Student: The target is a Cthe-2314-like HEPN domain-containing protein from Bacillota: MTLDDFHFMVGQTIMYCQVIEHDVKHIYAAMHVGDFYENLDKIKKWSLGQTVQKLKELDFNSKSHYISANDYNFLKQMTEKRNHWCHQTYQNFLYNKQFLQSKEYADECRKLAHDNGRLLDVCDALEKVRIQAVKDFGRD
The starting binder is this nanobody: EVQLVESGGGLVQAGGSLRLSCVASGIIIDNNQMAWYRQPPGNERDWVATIFRESTVYADSVKGRFTVSRDNAKNTLYLQMNSLEPEDTATYYCWDITRRIWGQGTLVTVSS

Co-folded model of the target and the binder:
């Protein structure tokens, strides 16, 4: 993978992580009892991991399971993926002038391509769930 | 009328080769971020390979055996699959990530 393509895909991946975090919080706030905007405010400082765990508990206790078990398992891993792509991605570039030719860079490119596609697929699924949950719980 | 249509699937013996095609219509795929995914019977879709511009990246399970390529003149994405194993048995899907369009899939069965 060229460095320019890597930068582009990292930018996309960061955006997908932010969209997922937004949508998970909105789904939770829609489904939780009480005022929607108060619910959002109460959870705004929750970590992604906390939010996913709380949403899973809420969703699995409901009659309608909005999100699949496989997608919850992936969302649980999202904290590590967000931290890697948002905070740790470029640290390896600091120490190795030949990093672009290294096995470590090839491994990063493989991880990036896989995470990027998985995150987009989850983004699209969660957008549909967010729209439906907001409607079903009368938050629109 | 915007669609991706996969073809080239079929029954092949272990160690054999197949080439899958993904023909796009209603869009231009030049330089797009595109991927091949596969869904084994009764399992989730697994990532196989990604192409973006001229960059290609492969899952470890297919690296060295599979090659993704693009023919811009034919508006077609290819997956060349060599040294096929029974574990490669799946429905193979083409995904234009840039356009957010999935194909309908083509079945590959690898017999032992």
């Amino acid at each position: 993978m060229t460095l320019d393509d890597f930068h582009f895909m990292v930018g996309q991946t960061i955006m997908y992580c932010q969209v997922i975090e937004h949508d998970v919080k909105h789904i939770y706030a829609a489904m939780h009892v009480g005022d929607f905007y108060e619910n959002l405010d109460k959870i705004k400082k929750w970590s992604l991991g906390q939010t996913v765990q709380k949403l899973k508990e809420l969703d699995f206790n409901s009659k309608s399971h909005y999100i699949s078990a496989n997608d919850y398992n992936f969302l649980k891993q999202m904290t590590e993926k967000r931290n890697h792509w948002c905070h740790q991605t470029y640290q390896n570039f600091l120490y190795n002038k030949q990093f672009l030719q290294s096995k470590e860079y090839a491994d990063e490119c493989r991880k990036l391509a896989h995470d990027n596609g998985r995150l987009l697929d989850v983004c699209d699924a969660l957008e549909k769930v967010r729209i439906q949950a907001v409607k079903d719980f009368g938050r629109d | 009328e915007v669609q991706l249509v996969e073809s080239g699937g079929g029954l092949v013996q272990a160690g054999g080769s197949l080439r899958l095609s993904c023909v796009a219509s209603g869009i231009i795929i030049d330089n797009n971020q595109m991927a091949w995914y596969r869904q084994p019977p009764g399992n989730e879709r697994d990532w196989v390979a990604t192409i973006f511009r001229e960059s290609t990246v492969y899952a470890d399970s297919v690296k060295g055996r599979f090659t993704v390529s693009r023919d811009n003149a034919k508006n077609t994405l290819y997956l060349q699959m060599n040294s096929l194993e029974p574990e490669d048995t799946a429905t193979y899907y083409c995904w234009d990530i840039t356009r957010r369009i999935w194909g309908q899939g083509t079945l590959v069965t690898v017999s032992s």
Where do they meet?

Tutor: On a mostly helical target surface, spanning residues near the N-terminus and a stretch from Cys109 to Asp124. Numbering runs sequentially along each chain, without an antibody scheme. All structures and outcomes here are computed predictions, untested by experiment.

Student: In the first trial, what happens with Arg100Tyr? This CDR3 arginine forms a salt bridge with target Asp124.

Tutor: Predicted binding gets much weaker. Tyrosine rests against target Leu120 and Asp124 and hydrogen-bonds to Asp121, but that apparently cannot replace the charge pairing.

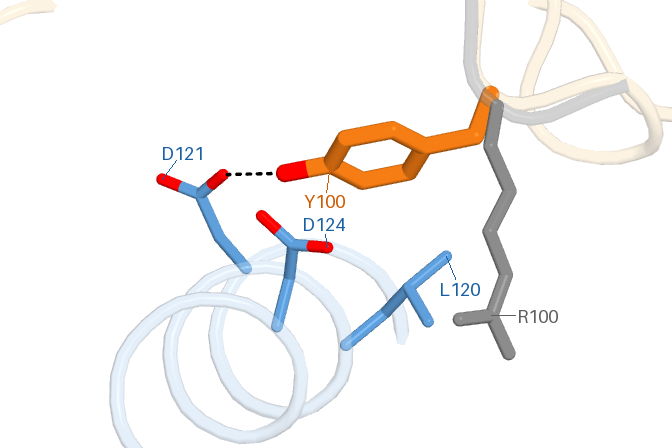
Arg100Tyr, with the old side chain gray, the new one orange, and target Leu120, Asp121 and Asp124 blue. Dashes in these pictures mark polar contacts in a single prediction; a bond that most other predictions lack is treated as absent in the text.

Student: Ser55 in CDR2 touches target Met1 and hydrogen-bonds to Asp5 and the Thr2 backbone. Does Ser55Gln hold on any differently?

Tutor: Yes, it is predicted to lose much of its hold, with no reliable placement on the target. Glutamine may be too long to make serine's hydrogen bonds.

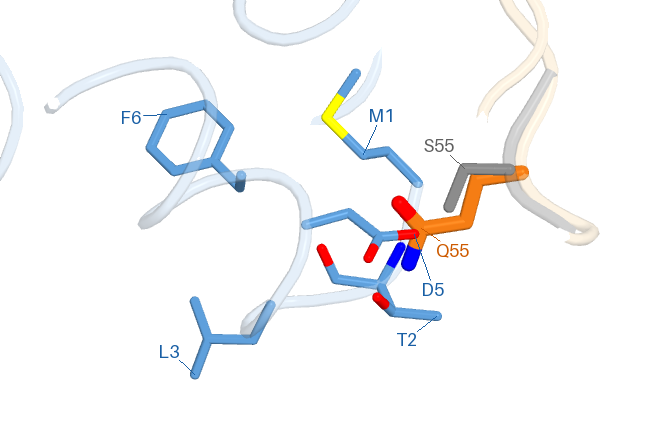
Ser55Gln, overlaid on the earlier pose, with target Met1, Thr2 and Asp5.

Student: Thr56, also in CDR2, has no lasting target contact. Does Thr56Ile enhance binding?

Tutor: Yes, it enhances predicted binding and is carried forward. Isoleucine makes no consistent contact either, so the contacts don't explain the gain.

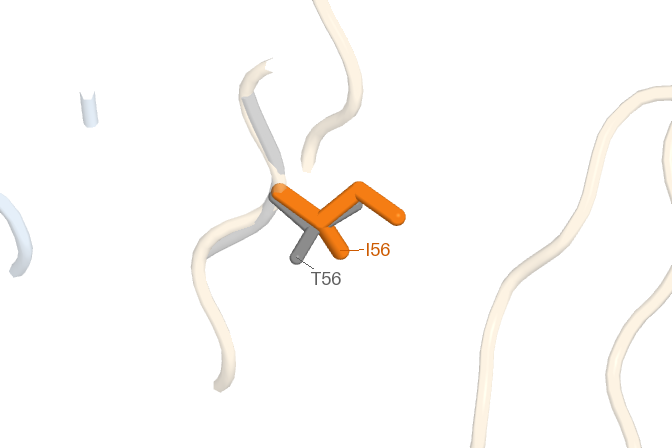
Thr56Ile, with no target residue near enough to draw.

Student: Thr50 in CDR2 grazes target Ala113. I'm curious whether Thr50Asp binds more firmly than the best design so far.

Tutor: No, far less firmly in the prediction, and its position becomes uncertain. Burying a charge beside alanine's methyl group is probably costly.

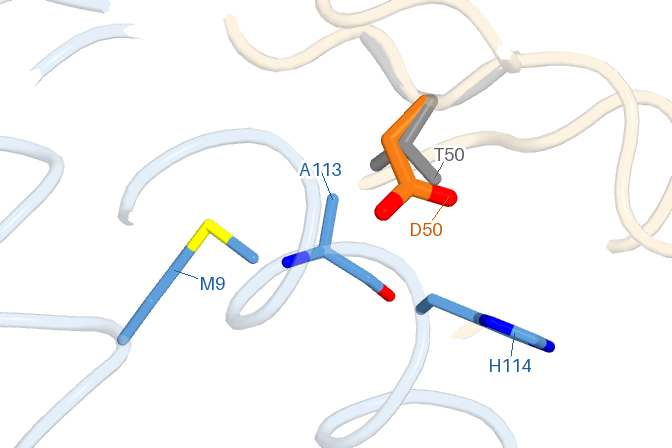
Thr50Asp, overlaid on the earlier pose, with target Met9, Ala113 and His114.

Student: Ile97 in CDR3 just brushes target Leu120. Could Ile97Asp give a tighter hold?

Tutor: No, a much looser hold is expected, and no dependable bound arrangement emerges. A carboxylate likely makes a poor neighbour for leucine.

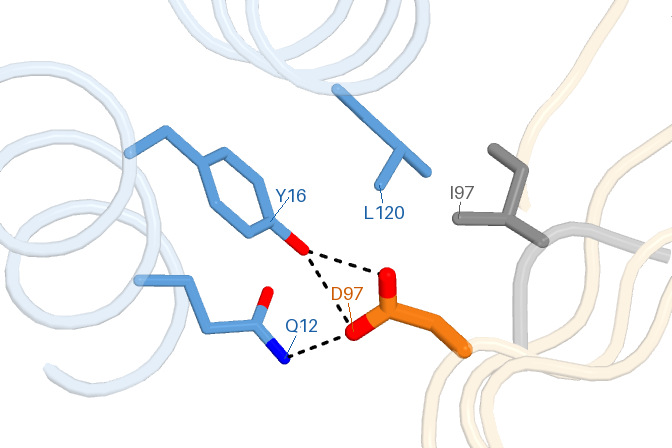
Ile97Asp with target Gln12, Tyr16 and Leu120.

Student: Arg53 in CDR2 forms a salt bridge with target Asp5. What happens if we go with Arg53Leu?

Tutor: Modelled binding weakens sharply, leaving the new contacts unclear. Leucine cannot pair with aspartate, which probably accounts for the loss.

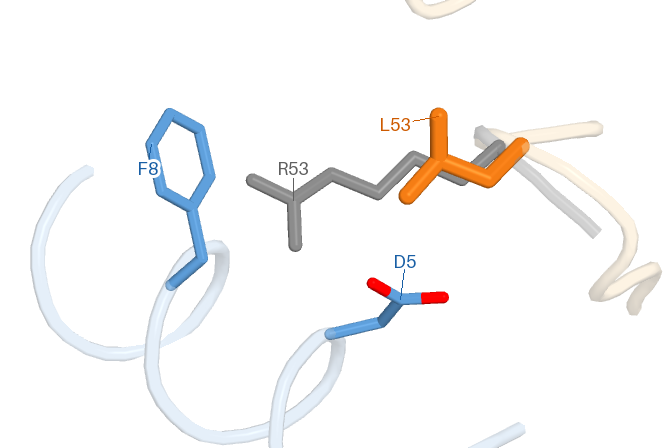
Arg53Leu, overlaid on the earlier pose, with target Asp5 and Phe8.

Student: Phe52 in CDR2 lies against target Asp5, Phe8 and Met9. Does swapping in Phe52Asp change the hold?

Tutor: Yes, the computed hold is far weaker, with no settled fit. Aspartate removes a hydrophobic surface and may also repel target Asp5.

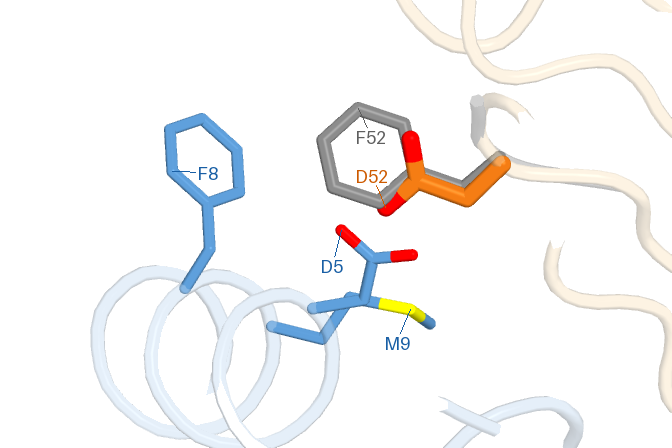
Phe52Asp, overlaid on the earlier pose, with target Asp5, Phe8 and Met9.

Student: Back to binder Ser55, with its hydrogen bonds to target Thr2 and Asp5. Does Ser55Ala enhance binding?

Tutor: No, it greatly reduces predicted binding, and the complex is poorly defined. Alanine is small but lacks the hydroxyl. Together with glutamine, that suggests both short reach and hydrogen bonding matter here.

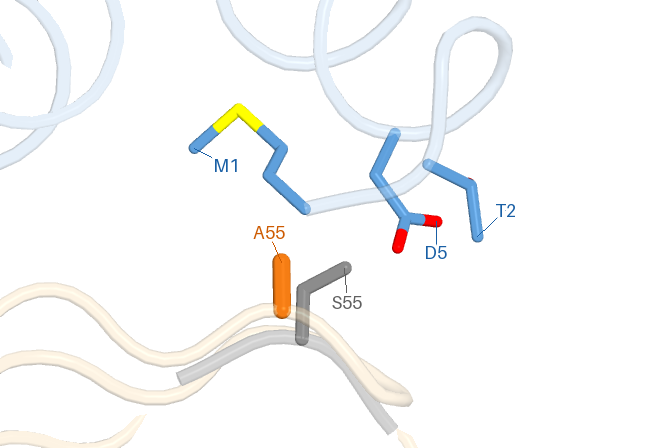
Ser55Ala with target Met1, Thr2 and Asp5.

Student: Gln33 in CDR1 hydrogen-bonds to target Gln12 and Asn116. I wonder whether Gln33Leu leaves the target more firmly bound.

Tutor: No, much less firmly, according to the model, which cannot place the binder reliably. Leucine has similar bulk but no amide, so it probably leaves both polar partners unsatisfied.

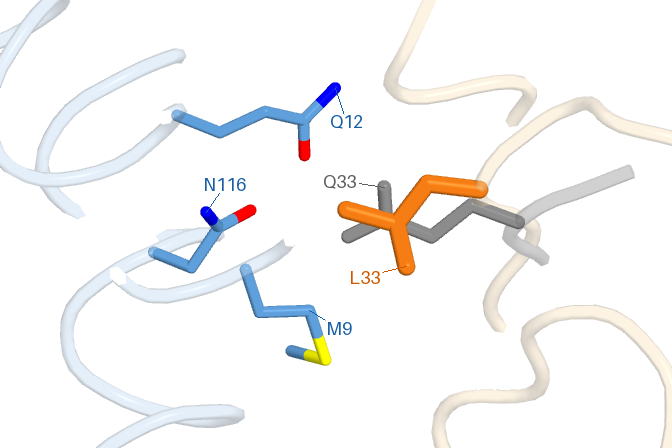
Gln33Leu with target Met9, Gln12 and Asn116.

Student: Could Arg53Ser tighten the hold? It replaces the binder arginine paired with target Asp5.

Tutor: No, the predicted hold is looser, though the drop is smaller than with leucine. Serine hydrogen-bonds to Asp5, which may partly make up for the salt bridge.

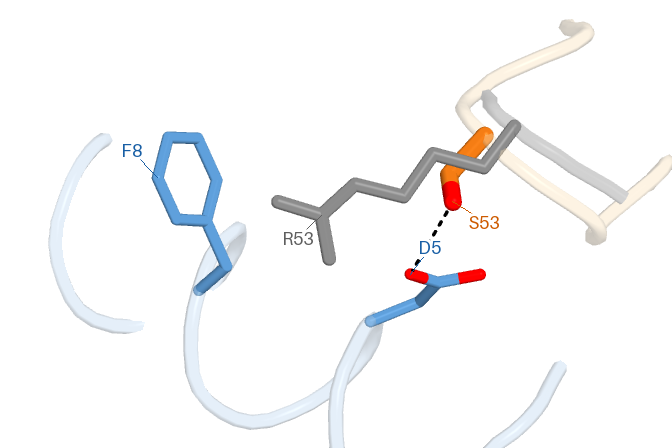
Arg53Ser with target Asp5 and Phe8.

Student: And what happens with Arg53Met, at that same salt bridge?

Tutor: Expected binding gets much weaker, with no clear docking arrangement. Methionine is long and flexible like arginine, so length alone seems insufficient without a polar partner for target Asp5.

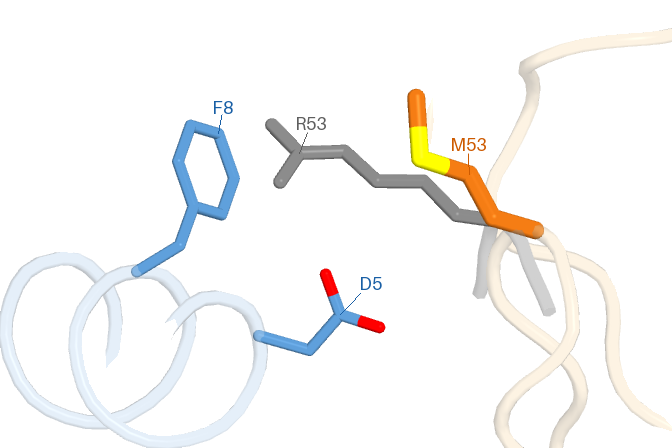
Arg53Met, overlaid on the earlier pose, with target Asp5 and Phe8.

Student: Trp95 in CDR3 sits against target Gly117 and Leu120. Does Trp95Gln hold on differently?

Tutor: Yes, its modelled grip is far poorer, and its contacts cannot be trusted. Glycine leaves room on the helix for a broad ring, which glutamine probably cannot fill.

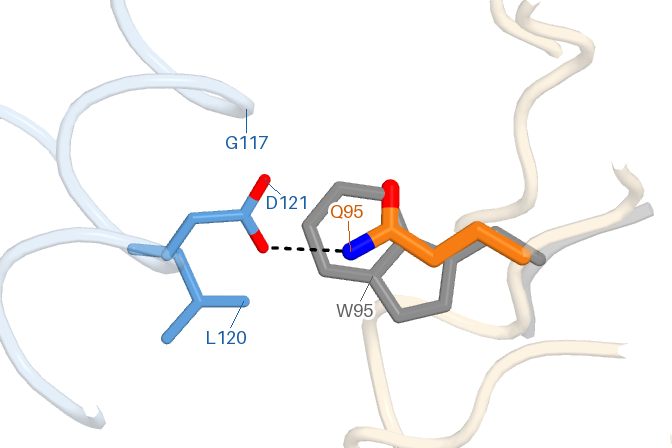
Trp95Gln with target Gly117, Leu120 and Asp121.

Student: Does Phe52Leu enhance binding? That is the binder ring against target Asp5, Phe8 and Met9.

Tutor: Yes, predicted binding improves, and this substitution joins Thr56Ile in the best design so far. Leucine touches the same residues. Given the aspartate result, hydrophobic character seems to matter more than aromaticity, though the contacts don't show why leucine is better.

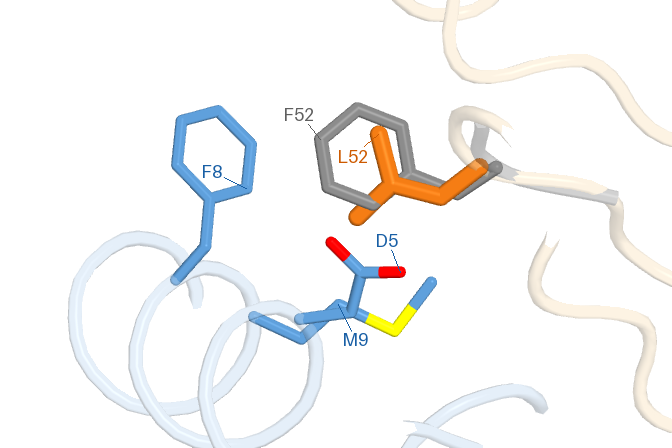
Phe52Leu with target Asp5, Phe8 and Met9.

Student: Binder Ile97 now rests against target Leu120. Is the target bound more firmly with Ile97Met?

Tutor: Yes, more firmly in the prediction, so it is kept. Methionine also meets Leu120, and binder Trp95 regains a contact with target Asp121 that it has in the starting design. A flexible hydrophobic chain may let this patch settle better.

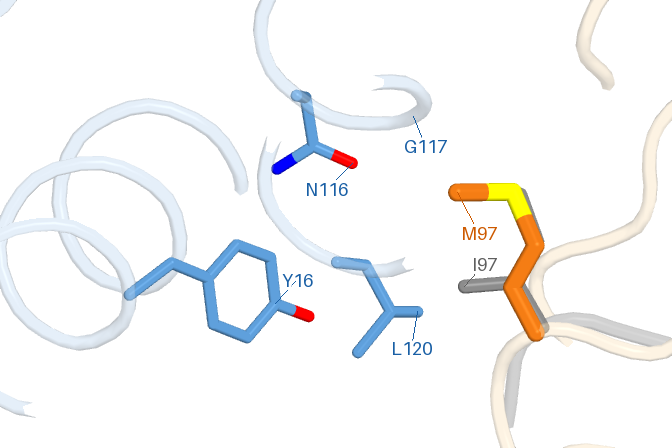
Ile97Met with target Tyr16, Asn116, Gly117 and Leu120.

Student: Could Met97Val give a tighter hold, replacing that methionine against target Leu120?

Tutor: No, the computed hold is looser. Valine only skims Leu120, so it is probably too short despite being hydrophobic.

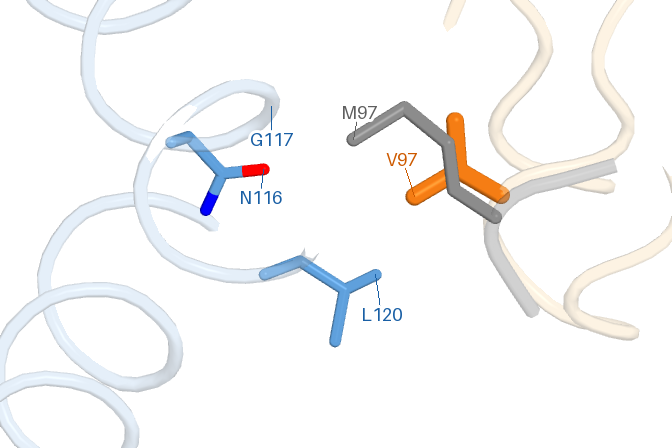
Met97Val with target Asn116, Gly117 and Leu120.

Student: Which design comes out best overall?

Tutor: Thr56Ile + Phe52Leu + Ile97Met, with a confidently modelled interface and predicted binding far better than at the start. Its sequence is: EVQLVESGGGLVQAGGSLRLSCVASGIIIDNNQMAWYRQPPGNERDWVATILRESIVYADSVKGRFTVSRDNAKNTLYLQMNSLEPEDTATYYCWDMTRRIWGQGTLVTVSS

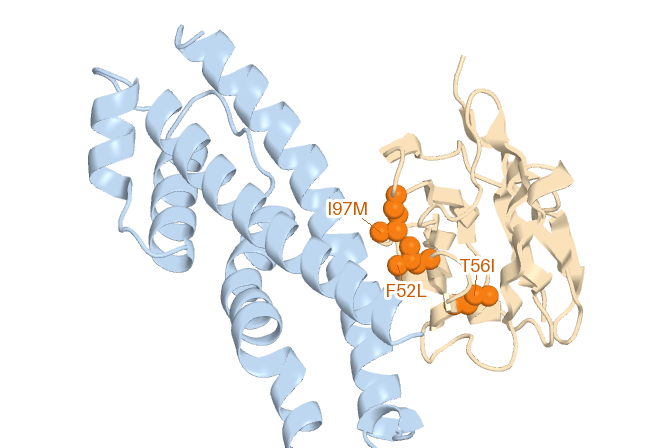
The final complex, with the target pale blue, the binder pale orange and the substituted side chains as orange spheres.

Student: So what does this target want from a binder?

Tutor: The predictions favor hydrophobic packing alongside well-matched polar partners. For packing, they prefer binder Leu52 against target Phe8 and Met9, the broad Trp95 ring over target Gly117 and Leu120, and the long Met97 chain reaching that same leucine. Binder Ile56 helps without steady contact.

On the polar side, they favor positive charges at binder positions 53 and 100, facing target Asp5 and Asp124 respectively, a small hydroxyl at 55 for target Thr2 and Asp5, and an amide at 33 for target Gln12 and Asn116. Binder Trp47, Val57 and Asp60 also gather around target Arg110, but no trial probes them.

The predictions argue against aspartate at binder positions 50, 52 and 97, against smaller side chains at 95 and 97, and against giving up those salt bridges and hydrogen bonds, even for a residue that makes new contacts.